# Mutating an antibody Fv against tubulin-specific chaperone A

A glutamate stands out on the helical surface of tubulin-specific chaperone A, the target here: the starting antibody meets this one residue with a salt bridge, backbone hydrogen bonds and nonpolar packing. Structures and binding changes alike are computed from modelled interfaces, not measured.

Target: MSSTAELIKQCKVKTASVKRLHKEFLYYEKERDREQARVDKMKADNADASDLKQAENVLQESAMMIPQTRQRLEAAVAELQSFVSENEEDVKDTEELTAAKEMLAEIEKLFK

Starting Fv: VH: EVQLVESGGGLVQPGGSLRLSCAASGFTFSDNRMSWVRQAPGKGLEWVSLIFVRSYTYYADSVKGRFIISRDNSKNTLYLQMNSLRAEDTAVYYCARVEFGFIMDVWGQGTTVTVSS VL: DIQLTQSPSFLSASVGDRVTITCRASQGISFDLAWYQQKPGKAPKLLIYGADVLESGVPSRFSGSGSGTEFKLTISSLQPEDFATYYCQQMYQYPRLTFGQGTRLEIK

This is the structural model for those sequences.
């Protein structure tokens, strides 16, 4: 009992969810890389042990968030893929379907 | 629905203490960093404190040594213990959920702290 | 700490106008900037993160641009509900997170 307007809305919402989780994943990778570089420099400079421990804790937290975000992203991608597979004809020729397919293609390149 | 509700504000004399609470619902509280941000009357936003998922804490210079951020994950609650209060601490205090990239994507409605003789 | 300076501090404009608010950082902060909207008596609301990424549910008339030391928030066609104070925030220096002083936008 879903109207075409409701399906278009669902397509947009599911695409936005994938887009946000993809950006979130990339931000945590950037955070981890920055903190790794900071820790490496502190070790090379023989920084205070307490300061190094604090920096290592930030690094560990950043690294922990990557697999959690990846799992959420993969679930959101699967949901969008299923939606497109089921409803493509009903939302054919819409900007929302085009955006969904573009987002899925972008994610596929990321995980190859 | 993601929701943050602050409480514990009030009127207090300089040198006094006050404890703010922030009750969280609608998300897995223990998975998020949390922050306090304040806004003095007619002024802009000022970051106060940040607590990490693993409970590492950070403070603005203006409150360091006087304020203590903490969390109780079993109660889905964030706290701010404010000691040695000064007139310049008078503000609306907001709690905020901190997401990826240190963005504050959900805010409470705030609780008012007034420090006055 | 990194200082953020917004300009103008106050802006008066008409419905339908294109409005631009600038945020300038005291040192390079890459793309690590967010914009918030705050209406009187309400909590701030996230509009834009990563300098130019629109938060979900934010109208498309809002956009962000810039990198390094100069950033802009643009409202392409001002609506009555856009009366608010706008703040930029940097997270380059996390865990220290600083805000700009704010830009108050009023309708003529």
């Amino acid at each position: 009992m879903s109207s075409t307007a409701e399906l278009i809305k669902q397509c947009k919402v599911k695409t936005a969810s994938v887009k946000r989780l993809h950006k979130e994943f990339l931000y945590y990778e950037k955070e981890r890389d920055r903190e790794q570089a900071r820790v490496d420099k502190m070790k090379a400079d023989n920084a205070d042990a307490s300061d190094l421990k604090q920096a290592e804790n930030v690094l560990q937290e950043s690294a922990m968030m990557i697999p959690q975000t990846r799992q959420r992203l993969e679930a959101a991608v699967a949901e969008l893929q299923s939606f497109v597979s089921e409803n493509e004809e009903d939302v054919k020729d819409t900007e929302e379907l085009t955006a969904a397919k573009e987002m899925l293609a972008e994610i596929e390149k990321l995980f190859k | 629905e993601v929701q943050l509700v602050e409480s514990g504000g009030g009127l207090v004399q300089p040198g006094g203490s006050l404890r703010l609470s922030c009750a969280a619902s609608g998300f897995t509280f223990s998975d998020n960093r949390m922050s306090w941000v304040r806004q003095a009357p007619g002024k802009g936003l000022e970051w106060v404190s940040l607590i990490f998922v693993r409970s590492y804490t950070y403070y603005a210079d203006s409150v360091k040594g006087r304020f203590i951020i903490s969390r109780d994950n079993s109660k889905n609650t964030l706290y701010l213990q404010m000691n040695s209060l000064r007139a310049e601490d008078t503000a609306v205090y907001y709690c905020a959920r901190v997401e990826f990239g240190f963005i504050m994507d959900v805010w409470g409605q705030g609780t008012t702290v007034t420090v006055s003789s | 700490d990194i200082q953020l300076t917004q300009s103008p501090s106050f802006l008066s404009a008409s419905v339908g106008d294109r409005v631009t608010i600038t945020c300038r950082a005291s040192q390079g902060i890459s793309f690590d900037l967010a914009w918030y909207q705050q209406k009187p008596g309400k909590a701030p609301k996230l509009l834009i993160y990563g300098a130019d990424v629109l938060e979900s549910g934010v109208p498309s008339r809002f956009s962000g641009s810039g990198s390094g030391t100069e950033f802009k928030l643009t409202i392409s066609s001002l609506q009555p509900e856009d009366f608010a104070t706008y703040y930029c925030q940097q997270m380059y220096q996390y865990p220290r997170l600083t805000f700009g002083q704010g830009t108050r936008l009023e309708i003529k």

HC and LC mark the antibody's heavy and light chains, numbered sequentially along each chain; residues without either prefix belong to the target. Each variant is built on and compared with the template, the best design so far.

At the start, HC CDR-H2 lies along Gln54 to Met64, around that glutamate, Glu61. HC Phe100 in CDR-H3 rests against Arg20, Glu24, Tyr27 and Tyr28, while LC Asp32 pairs with Lys30 and Arg34.

## HC p.Val53Arg and HC p.Tyr56Asp

According to the prediction, the HC p.Val53Arg, HC p.Tyr56Asp variant binds the target better than the starting template. HC Val53 packs against Glu61 and Met64, with a backbone hydrogen bond to Glu61. Arginine keeps that bond, packs against Glu61 and Met65, forms a salt bridge with Glu61 and hydrogen-bonds to Tyr28.

HC Asp56 retains the tyrosine's hydrogen bond and packing with Asn57. The long, positive arginine is thus the likelier source of the gain, though it is not tested alone. Both CDR-H2 mutations enter the template.

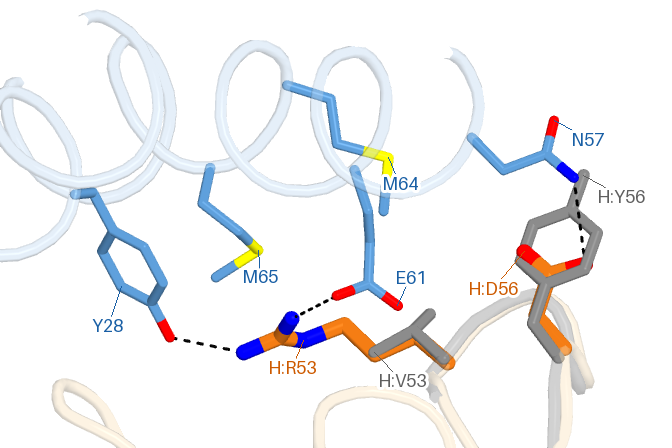
HC p.Val53Arg and HC p.Tyr56Asp near Tyr28, Asn57 and Glu61, with old side chains gray, new ones orange and target residues blue. Throughout, dashed lines are the polar contacts of just the one model drawn; the text counts only contacts that most of the models share.

## HC p.Arg33Ile and LC p.Tyr94Ser

Following HC p.Arg33Ile and LC p.Tyr94Ser, the complex is predicted to be less stable. HC Arg33, in CDR-H1, forms salt bridges with Glu31 and Glu61; uncharged isoleucine merely leans on Glu61. In CDR-L3, LC Tyr94 packs against Arg34 and Glu35 and hydrogen-bonds to Glu35, which the much shorter serine hardly reaches. Either loss could matter, and the template stands.

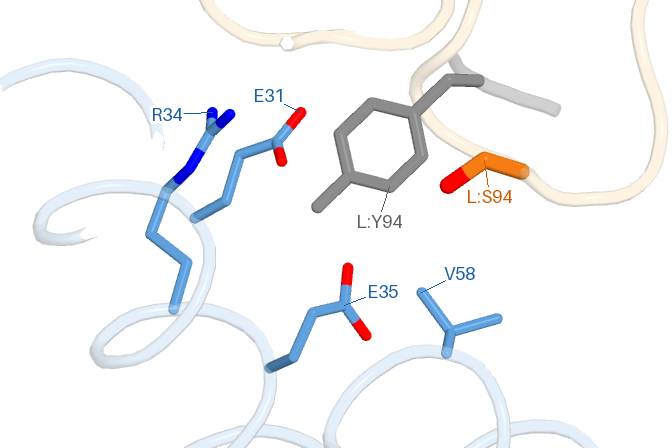
LC p.Tyr94Ser beside Arg34, Glu35 and Val58.

## HC p.Arg33Lys, HC p.Arg54Leu and HC p.Asp56His

The HC p.Arg33Lys, HC p.Arg54Leu, HC p.Asp56His variant gets a predicted verdict of strongly detrimental. HC Lys33 preserves the charge but loses the salt bridges, suggesting that arginine's reach and broad guanidinium group matter. HC Leu54 trades a hydrogen bond to Gln60 for packing on Gln60, Glu61 and Met64 and a backbone bond to Glu61. HC His56 engages Asn57 as aspartate does. None is kept.

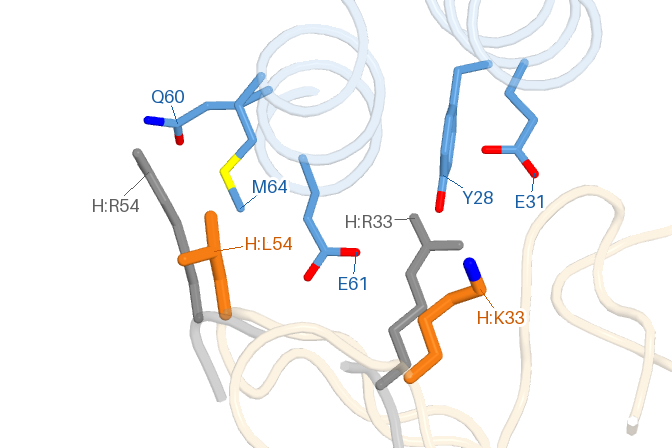
HC p.Arg54Leu and HC p.Arg33Lys near Glu31, Gln60, Glu61 and Met64.

## HC p.Arg33Tyr, HC p.Phe100His and LC p.Tyr94Ile

Relative to the template, HC p.Arg33Tyr, HC p.Phe100His and LC p.Tyr94Ile make the predicted interaction much weaker. No reliable binding arrangement emerges, so the new contacts are unknown. The variant removes the charge facing Glu31 and Glu61 and the hydroxyl bonded to Glu35, and puts a smaller, more polar ring at the CDR-H3 packing site. It is set aside.

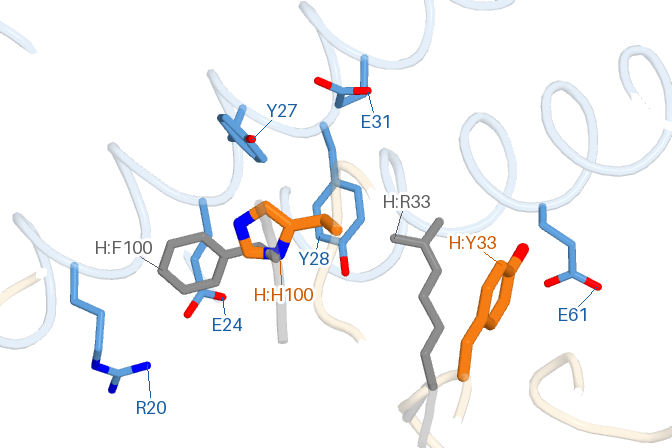
HC p.Phe100His and HC p.Arg33Tyr, shown with Tyr27, Tyr28, Glu31 and Glu61.

## HC p.Phe52Leu and LC p.Tyr94Phe

Note on HC p.Phe52Leu with LC p.Tyr94Phe: predicted binding goes down sharply. HC Leu52 still packs against Val58 and Glu61, though with a smaller side chain. LC Phe94, lacking the hydroxyl, loses the Glu35 hydrogen bond and packs on Val58 instead of Arg34 and Glu35. That is the more visible change, but the leucine may share the cost. The template is unchanged.

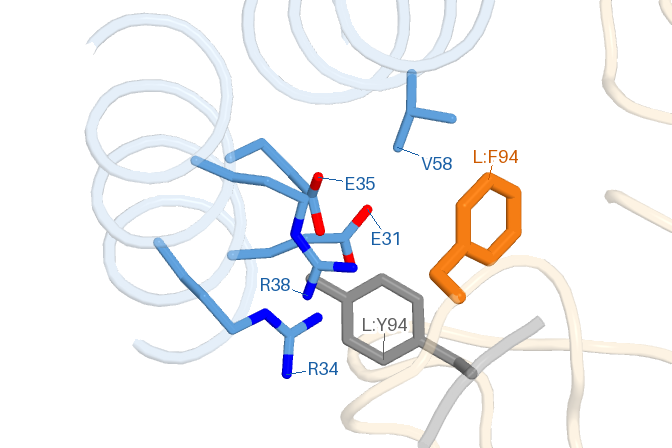
LC p.Tyr94Phe among Arg34, Glu35, Arg38 and Val58.

## HC p.Ile103Tyr and LC p.Tyr92Trp

According to the prediction, the HC p.Ile103Tyr, LC p.Tyr92Trp variant binds far worse than the template. Beforehand, HC Ile103 only grazes Arg20 and LC Tyr92 packs against Arg34. Both replacements are bulkier, so crowding is conceivable, but the variant has no dependable modelled placement to confirm it. Neither is kept.

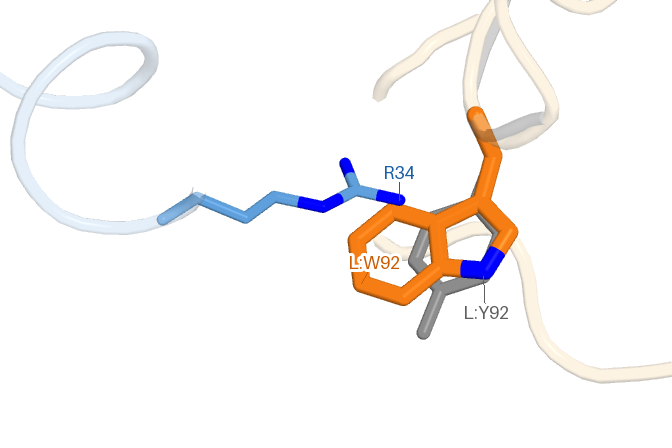
LC p.Tyr92Trp beside Arg34, with the variant laid onto the template's pose.

## HC p.Arg54Asn, HC p.Ile103Val and LC p.Tyr49Thr

Following HC p.Arg54Asn, HC p.Ile103Val and LC p.Tyr49Thr, the modelled complex is less stable. HC Asn54 packs on Glu61 without the hydrogen bond to Gln60, and HC Val103 makes no lasting contact. In the framework, LC Thr49 gives up the tyrosine's packing on Tyr27.

The antibody shifts: HC Asp31 gains a salt bridge with Arg72, but HC Arg53 loses Tyr28 and HC Phe100 loses Arg20. These shorter side chains may support the original placement less well. The template stays.

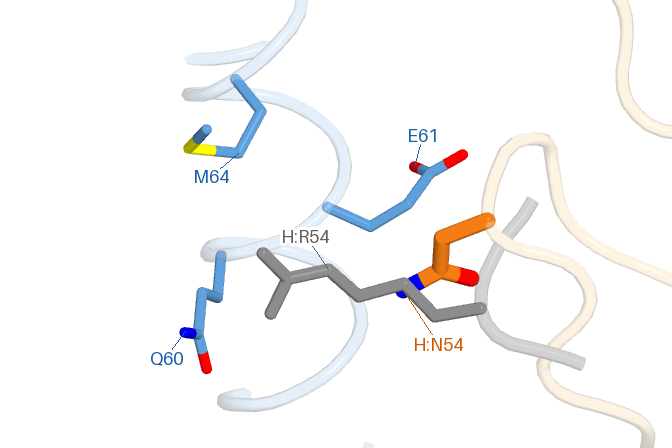
HC p.Arg54Asn near Gln60, Glu61 and Met64.

## HC p.Arg53Asn and LC p.Tyr92His

The computed verdict on HC p.Arg53Asn with LC p.Tyr92His is strongly detrimental. HC Asn53 keeps the backbone bond and packing with Glu61, but loses the salt bridge, the Tyr28 hydrogen bond and the Met65 contact, as might be expected of a short, neutral residue. LC His92 leaves Arg34 and just brushes Arg38. LC Asp32 also loses its pairing with Lys30. The pair is dropped.

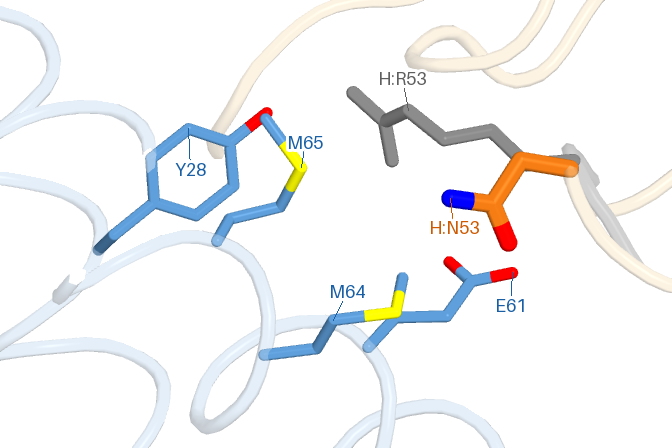
HC p.Arg53Asn with Tyr28, Glu61 and Met65.

## HC p.Phe52Tyr, HC p.Tyr58Asp and HC p.Phe100Gln

Relative to the template, HC p.Phe52Tyr, HC p.Tyr58Asp and HC p.Phe100Gln make the computed interaction much weaker. The template's rings pack on Val58 and Glu61 (HC Phe52), Gln54 (HC Tyr58) and the patch around Tyr27 and Tyr28 (HC Phe100). Replacing the last two with polar side chains plausibly removes useful packing surface, though the variant's position is too uncertain to tell. Nothing carries forward.

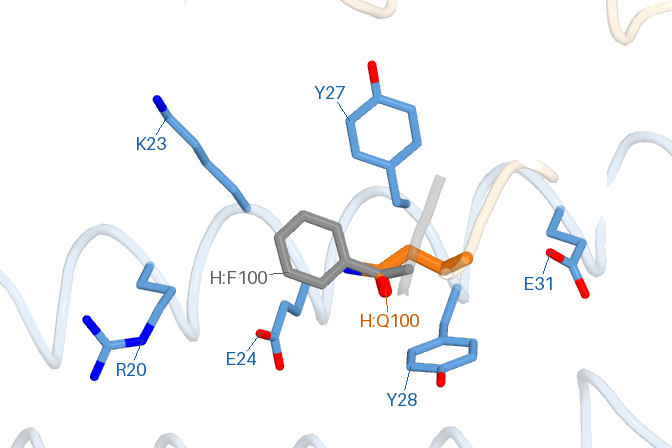
HC p.Phe100Gln, shown with Arg20, Glu24, Tyr27 and Tyr28.

## HC p.Arg53Gly and HC p.Phe100Leu

Note on HC p.Arg53Gly with HC p.Phe100Leu: expected binding falls steeply, and no trustworthy complex is obtained. Glycine has no side chain to offer Glu61, Tyr28 or Met65. Leucine remains hydrophobic but lacks a flat ring for the target's tyrosines. Their separate costs cannot be read, and the template holds.

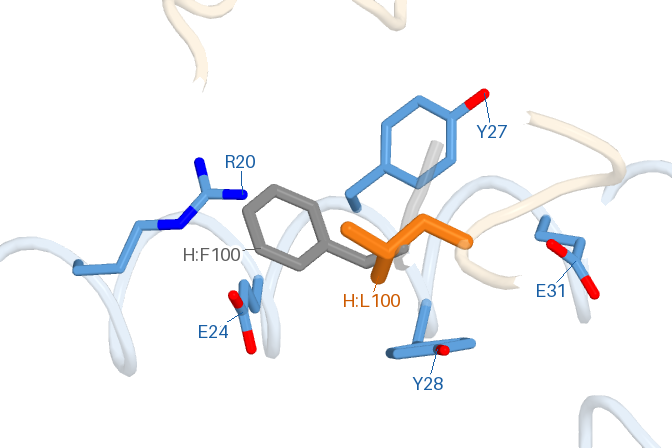
HC p.Phe100Leu, shown with Glu24, Tyr27 and Tyr28.

## HC p.Arg53Val and HC p.Asp56Arg

According to the prediction, the HC p.Arg53Val, HC p.Asp56Arg variant binds much worse than the template. The restored HC Val53 keeps only the backbone bond and packing with Glu61. HC Arg56 abandons Asn57 and scarcely meets Asp51 and Gln54, so an arginine here does not appear to replace the one removed. The antibody moves, and Arg20 loses its contacts with HC Phe100, HC Asp105 and LC Glu55. Neither mutation is retained.

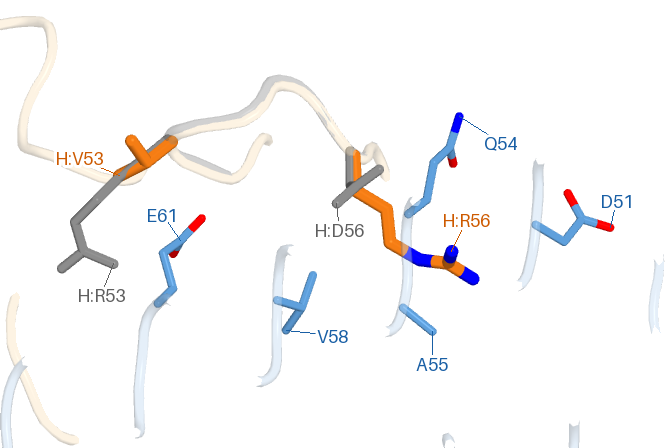
HC p.Arg53Val and HC p.Asp56Arg near Asp51, Gln54 and Glu61, with the template laid onto the new pose.

## HC p.Arg53Lys and LC p.Tyr92Trp

Following HC p.Arg53Lys and LC p.Tyr92Trp, the predicted complex is far less stable. HC Lys53 keeps the Glu61 salt bridge but none of arginine's hydrogen bonds or packing, hinting that charge alone is insufficient. LC Trp92 packs on Arg34 and adds packing and a backbone bond with Arg38, yet HC Phe52, HC Phe100 and HC Phe102 each lose contact surface. Tryptophan could be contributing by displacing the heavy chain. The template remains.

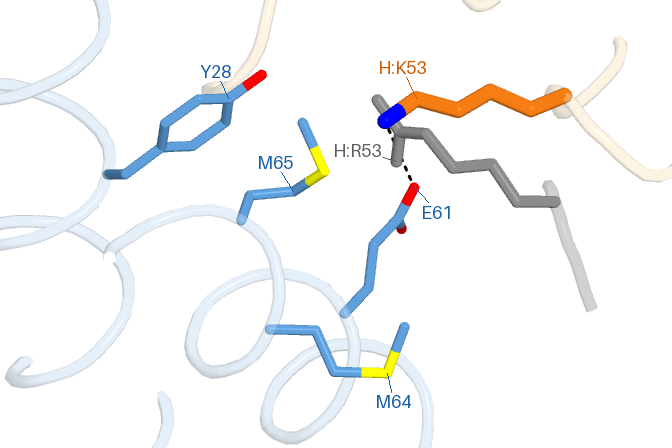
HC p.Arg53Lys with Tyr28, Glu61 and Met65.

## HC p.Arg54Trp and LC p.Glu55Gln

The predicted verdict on HC p.Arg54Trp with LC p.Glu55Gln is detrimental. HC Trp54 exchanges the Gln60 hydrogen bond for broad packing on Asn57, Gln60, Glu61 and Met64, plus a backbone bond to Glu61. In CDR-L2, neutral LC Gln55 loses the salt bridge with Arg20. The added packing apparently fails to offset the lost polar contacts, and the variant is discarded.

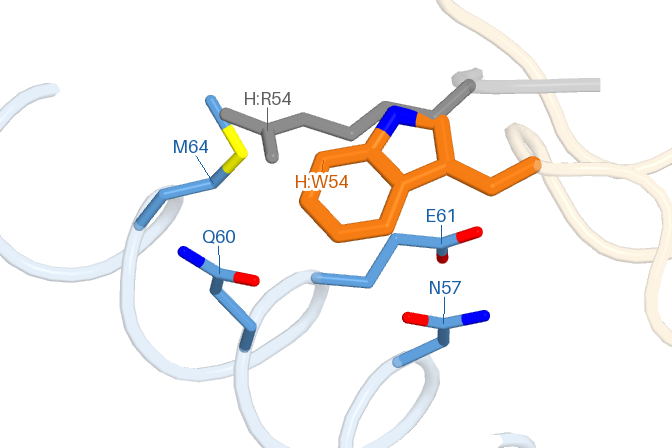
HC p.Arg54Trp against Asn57, Gln60, Glu61 and Met64.

## LC p.Ser30Glu, LC p.Phe31Glu and LC p.Met91Gln

Relative to the template, LC p.Ser30Glu, LC p.Phe31Glu and LC p.Met91Gln make the predicted interaction stronger. None of the original residues touches the target consistently. Now LC Glu30 forms a salt bridge with Arg34, LC Gln91 hydrogen-bonds to Tyr27, and LC Glu31 lightly contacts Tyr27. Acidic residues in CDR-L1 plausibly suit the basic Lys30 and Arg34 patch, although no single mutation can be credited. All three join the template.

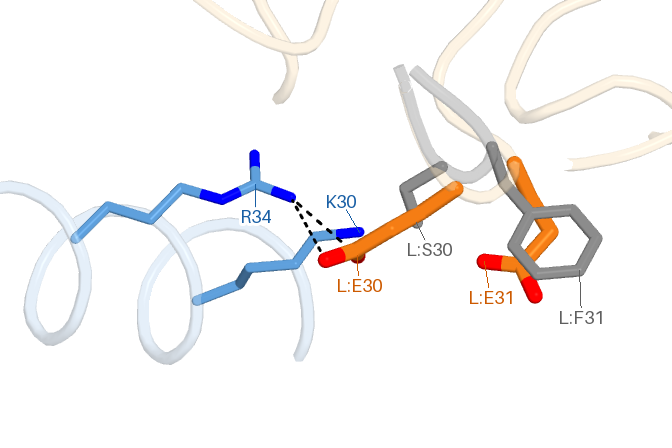
LC p.Ser30Glu and LC p.Phe31Glu near Lys30 and Arg34, with the preceding template laid onto the new pose.

## HC p.Arg33Tyr and HC p.Gly101Phe

Note on HC p.Arg33Tyr with HC p.Gly101Phe: modelled binding drops heavily. HC Tyr33 only skims Glu31 and Glu61, without salt bridges. HC Phe101 packs on Tyr27, Lys30 and Glu31, where glycine hardly meets Tyr27. Meanwhile HC Arg53 and HC Arg54 lose their backbone bonds to Glu61, and the Tyr28 bond goes too. Either the lost charge or the added bulk may unseat CDR-H2. Neither is adopted.

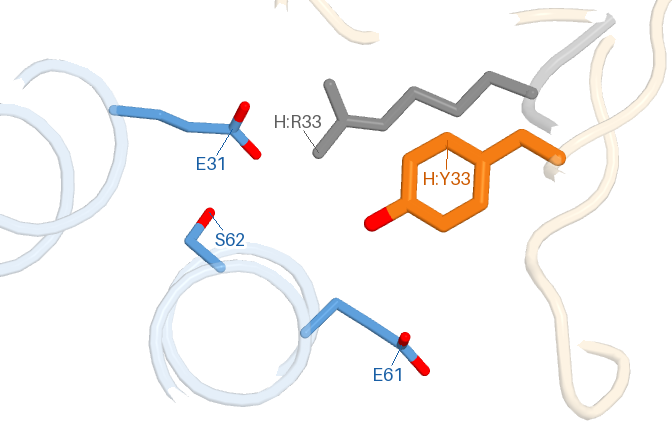
HC p.Arg33Tyr near Glu31, Glu61 and Ser62.

## HC p.Asp56Tyr and HC p.Gly101Lys

According to the prediction, the HC p.Asp56Tyr, HC p.Gly101Lys variant binds far worse than the template. HC Tyr56 packs on Asn57, which aspartate touches only lightly in this template. HC Lys101 packs on Tyr27 but brings a positive charge close to Lys30. The contacts of HC Phe102 with Glu31 and LC Gln91 with Tyr27 disappear. Repulsion and crowding are plausible causes, and the template stands.

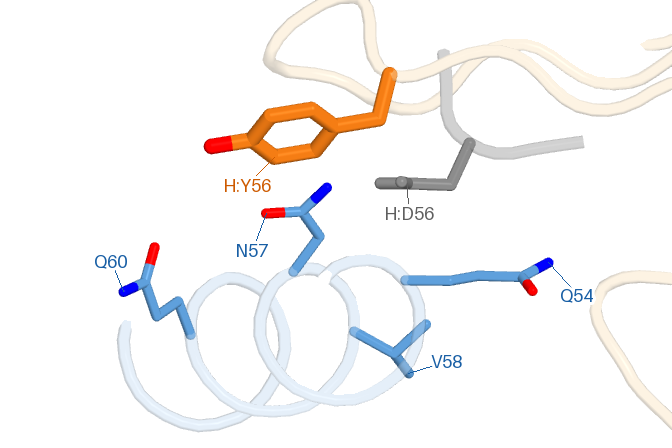
HC p.Asp56Tyr near Gln54, Asn57 and Gln60.

## HC p.Glu99Asp and LC p.Tyr92Ile

Following HC p.Glu99Asp and LC p.Tyr92Ile, the complex is predicted to be more stable. HC Glu99 sits near the like-charged Glu24; the shorter aspartate still does, but gains a salt bridge with Arg20. LC Ile92 keeps tyrosine's packing on Arg34 while losing a backbone bond to it.

Elsewhere, the HC Gly101 backbone bonds to Glu31, LC Asp32 bonds to Tyr27 and LC Tyr94 packs on Arg38, while HC Arg33 loses its Glu61 salt bridge. The smaller side chains may let the loops settle more favorably. Both enter the template.

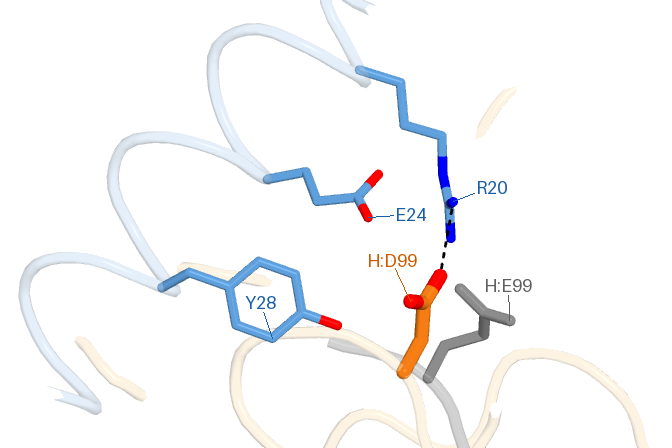
HC p.Glu99Asp with Arg20, Glu24 and Tyr28.

## HC p.Phe52Tyr and HC p.Arg54Lys

The computed verdict on HC p.Phe52Tyr with HC p.Arg54Lys is inconsequential. HC Tyr52 packs on Val58 and Glu61 as phenylalanine does. HC Lys54 loses the hydrogen bonds to Gln60 and Glu61 and packs on Met64. Elsewhere, hydrogen bonds to Tyr27, Glu31 and Glu35 go, while LC Tyr49 and LC Tyr94 gain packing. These changes may roughly cancel, and the template is kept.

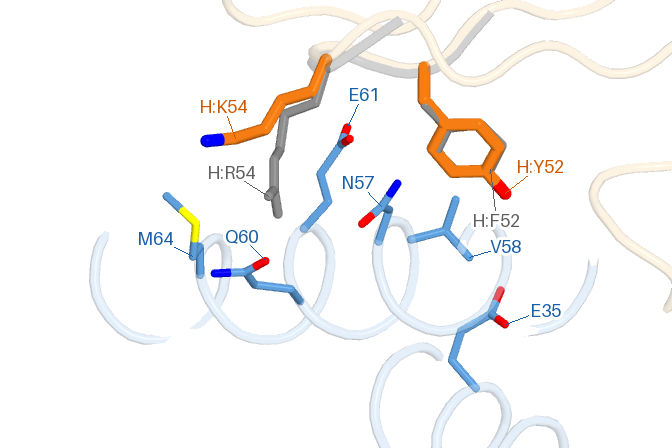
HC p.Arg54Lys and HC p.Phe52Tyr near Val58, Gln60, Glu61 and Met64.

## The final design

The best design carries HC p.Val53Arg, HC p.Tyr56Asp, HC p.Glu99Asp, LC p.Ser30Glu, LC p.Phe31Glu, LC p.Met91Gln and LC p.Tyr92Ile. It is predicted to bind far better than the starting Fv, with a confidently modelled interface.

Final Fv: VH: EVQLVESGGGLVQPGGSLRLSCAASGFTFSDNRMSWVRQAPGKGLEWVSLIFRRSDTYYADSVKGRFIISRDNSKNTLYLQMNSLRAEDTAVYYCARVDFGFIMDVWGQGTTVTVSS VL: DIQLTQSPSFLSASVGDRVTITCRASQGIEEDLAWYQQKPGKAPKLLIYGADVLESGVPSRFSGSGSGTEFKLTISSLQPEDFATYYCQQQIQYPRLTFGQGTRLEIK

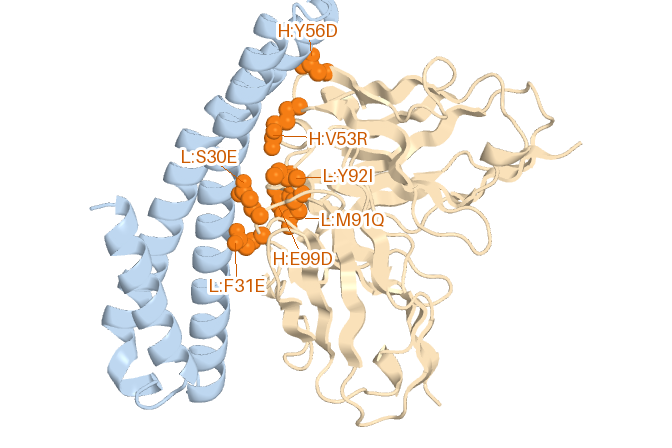
The whole final complex, target pale blue and antibody pale orange, with side chains that differ from the start as orange spheres.

## What the target wants from a binder

The predictions favor matching each charged patch locally. On the acidic side, they favor HC Arg53 reaching Glu61, Tyr28 and Met65, and HC Arg33 facing Glu31. On the basic side, they favor carboxylates: HC Asp99, HC Asp105 and LC Glu55 around Arg20, and LC Glu30 and LC Asp32 at the Lys30 and Arg34 patch.

They also favor HC Phe100 against Tyr27 and Tyr28, a phenylalanine or tyrosine at HC 52 over Val58, and hydrogen-bonding side chains at LC Tyr94 for Glu35 and LC Gln91 for Tyr27. HC 54 appears to tolerate lysine as well as arginine.

Predicted binding is lower in every variant that replaces HC Arg33 or HC Arg53, even with lysine, or replaces HC Phe100 or LC Tyr94. The same holds for a large side chain in place of HC Gly101 and for tryptophan at LC 92. Because mutations always come in combination, these preferences are inferences from whole variants.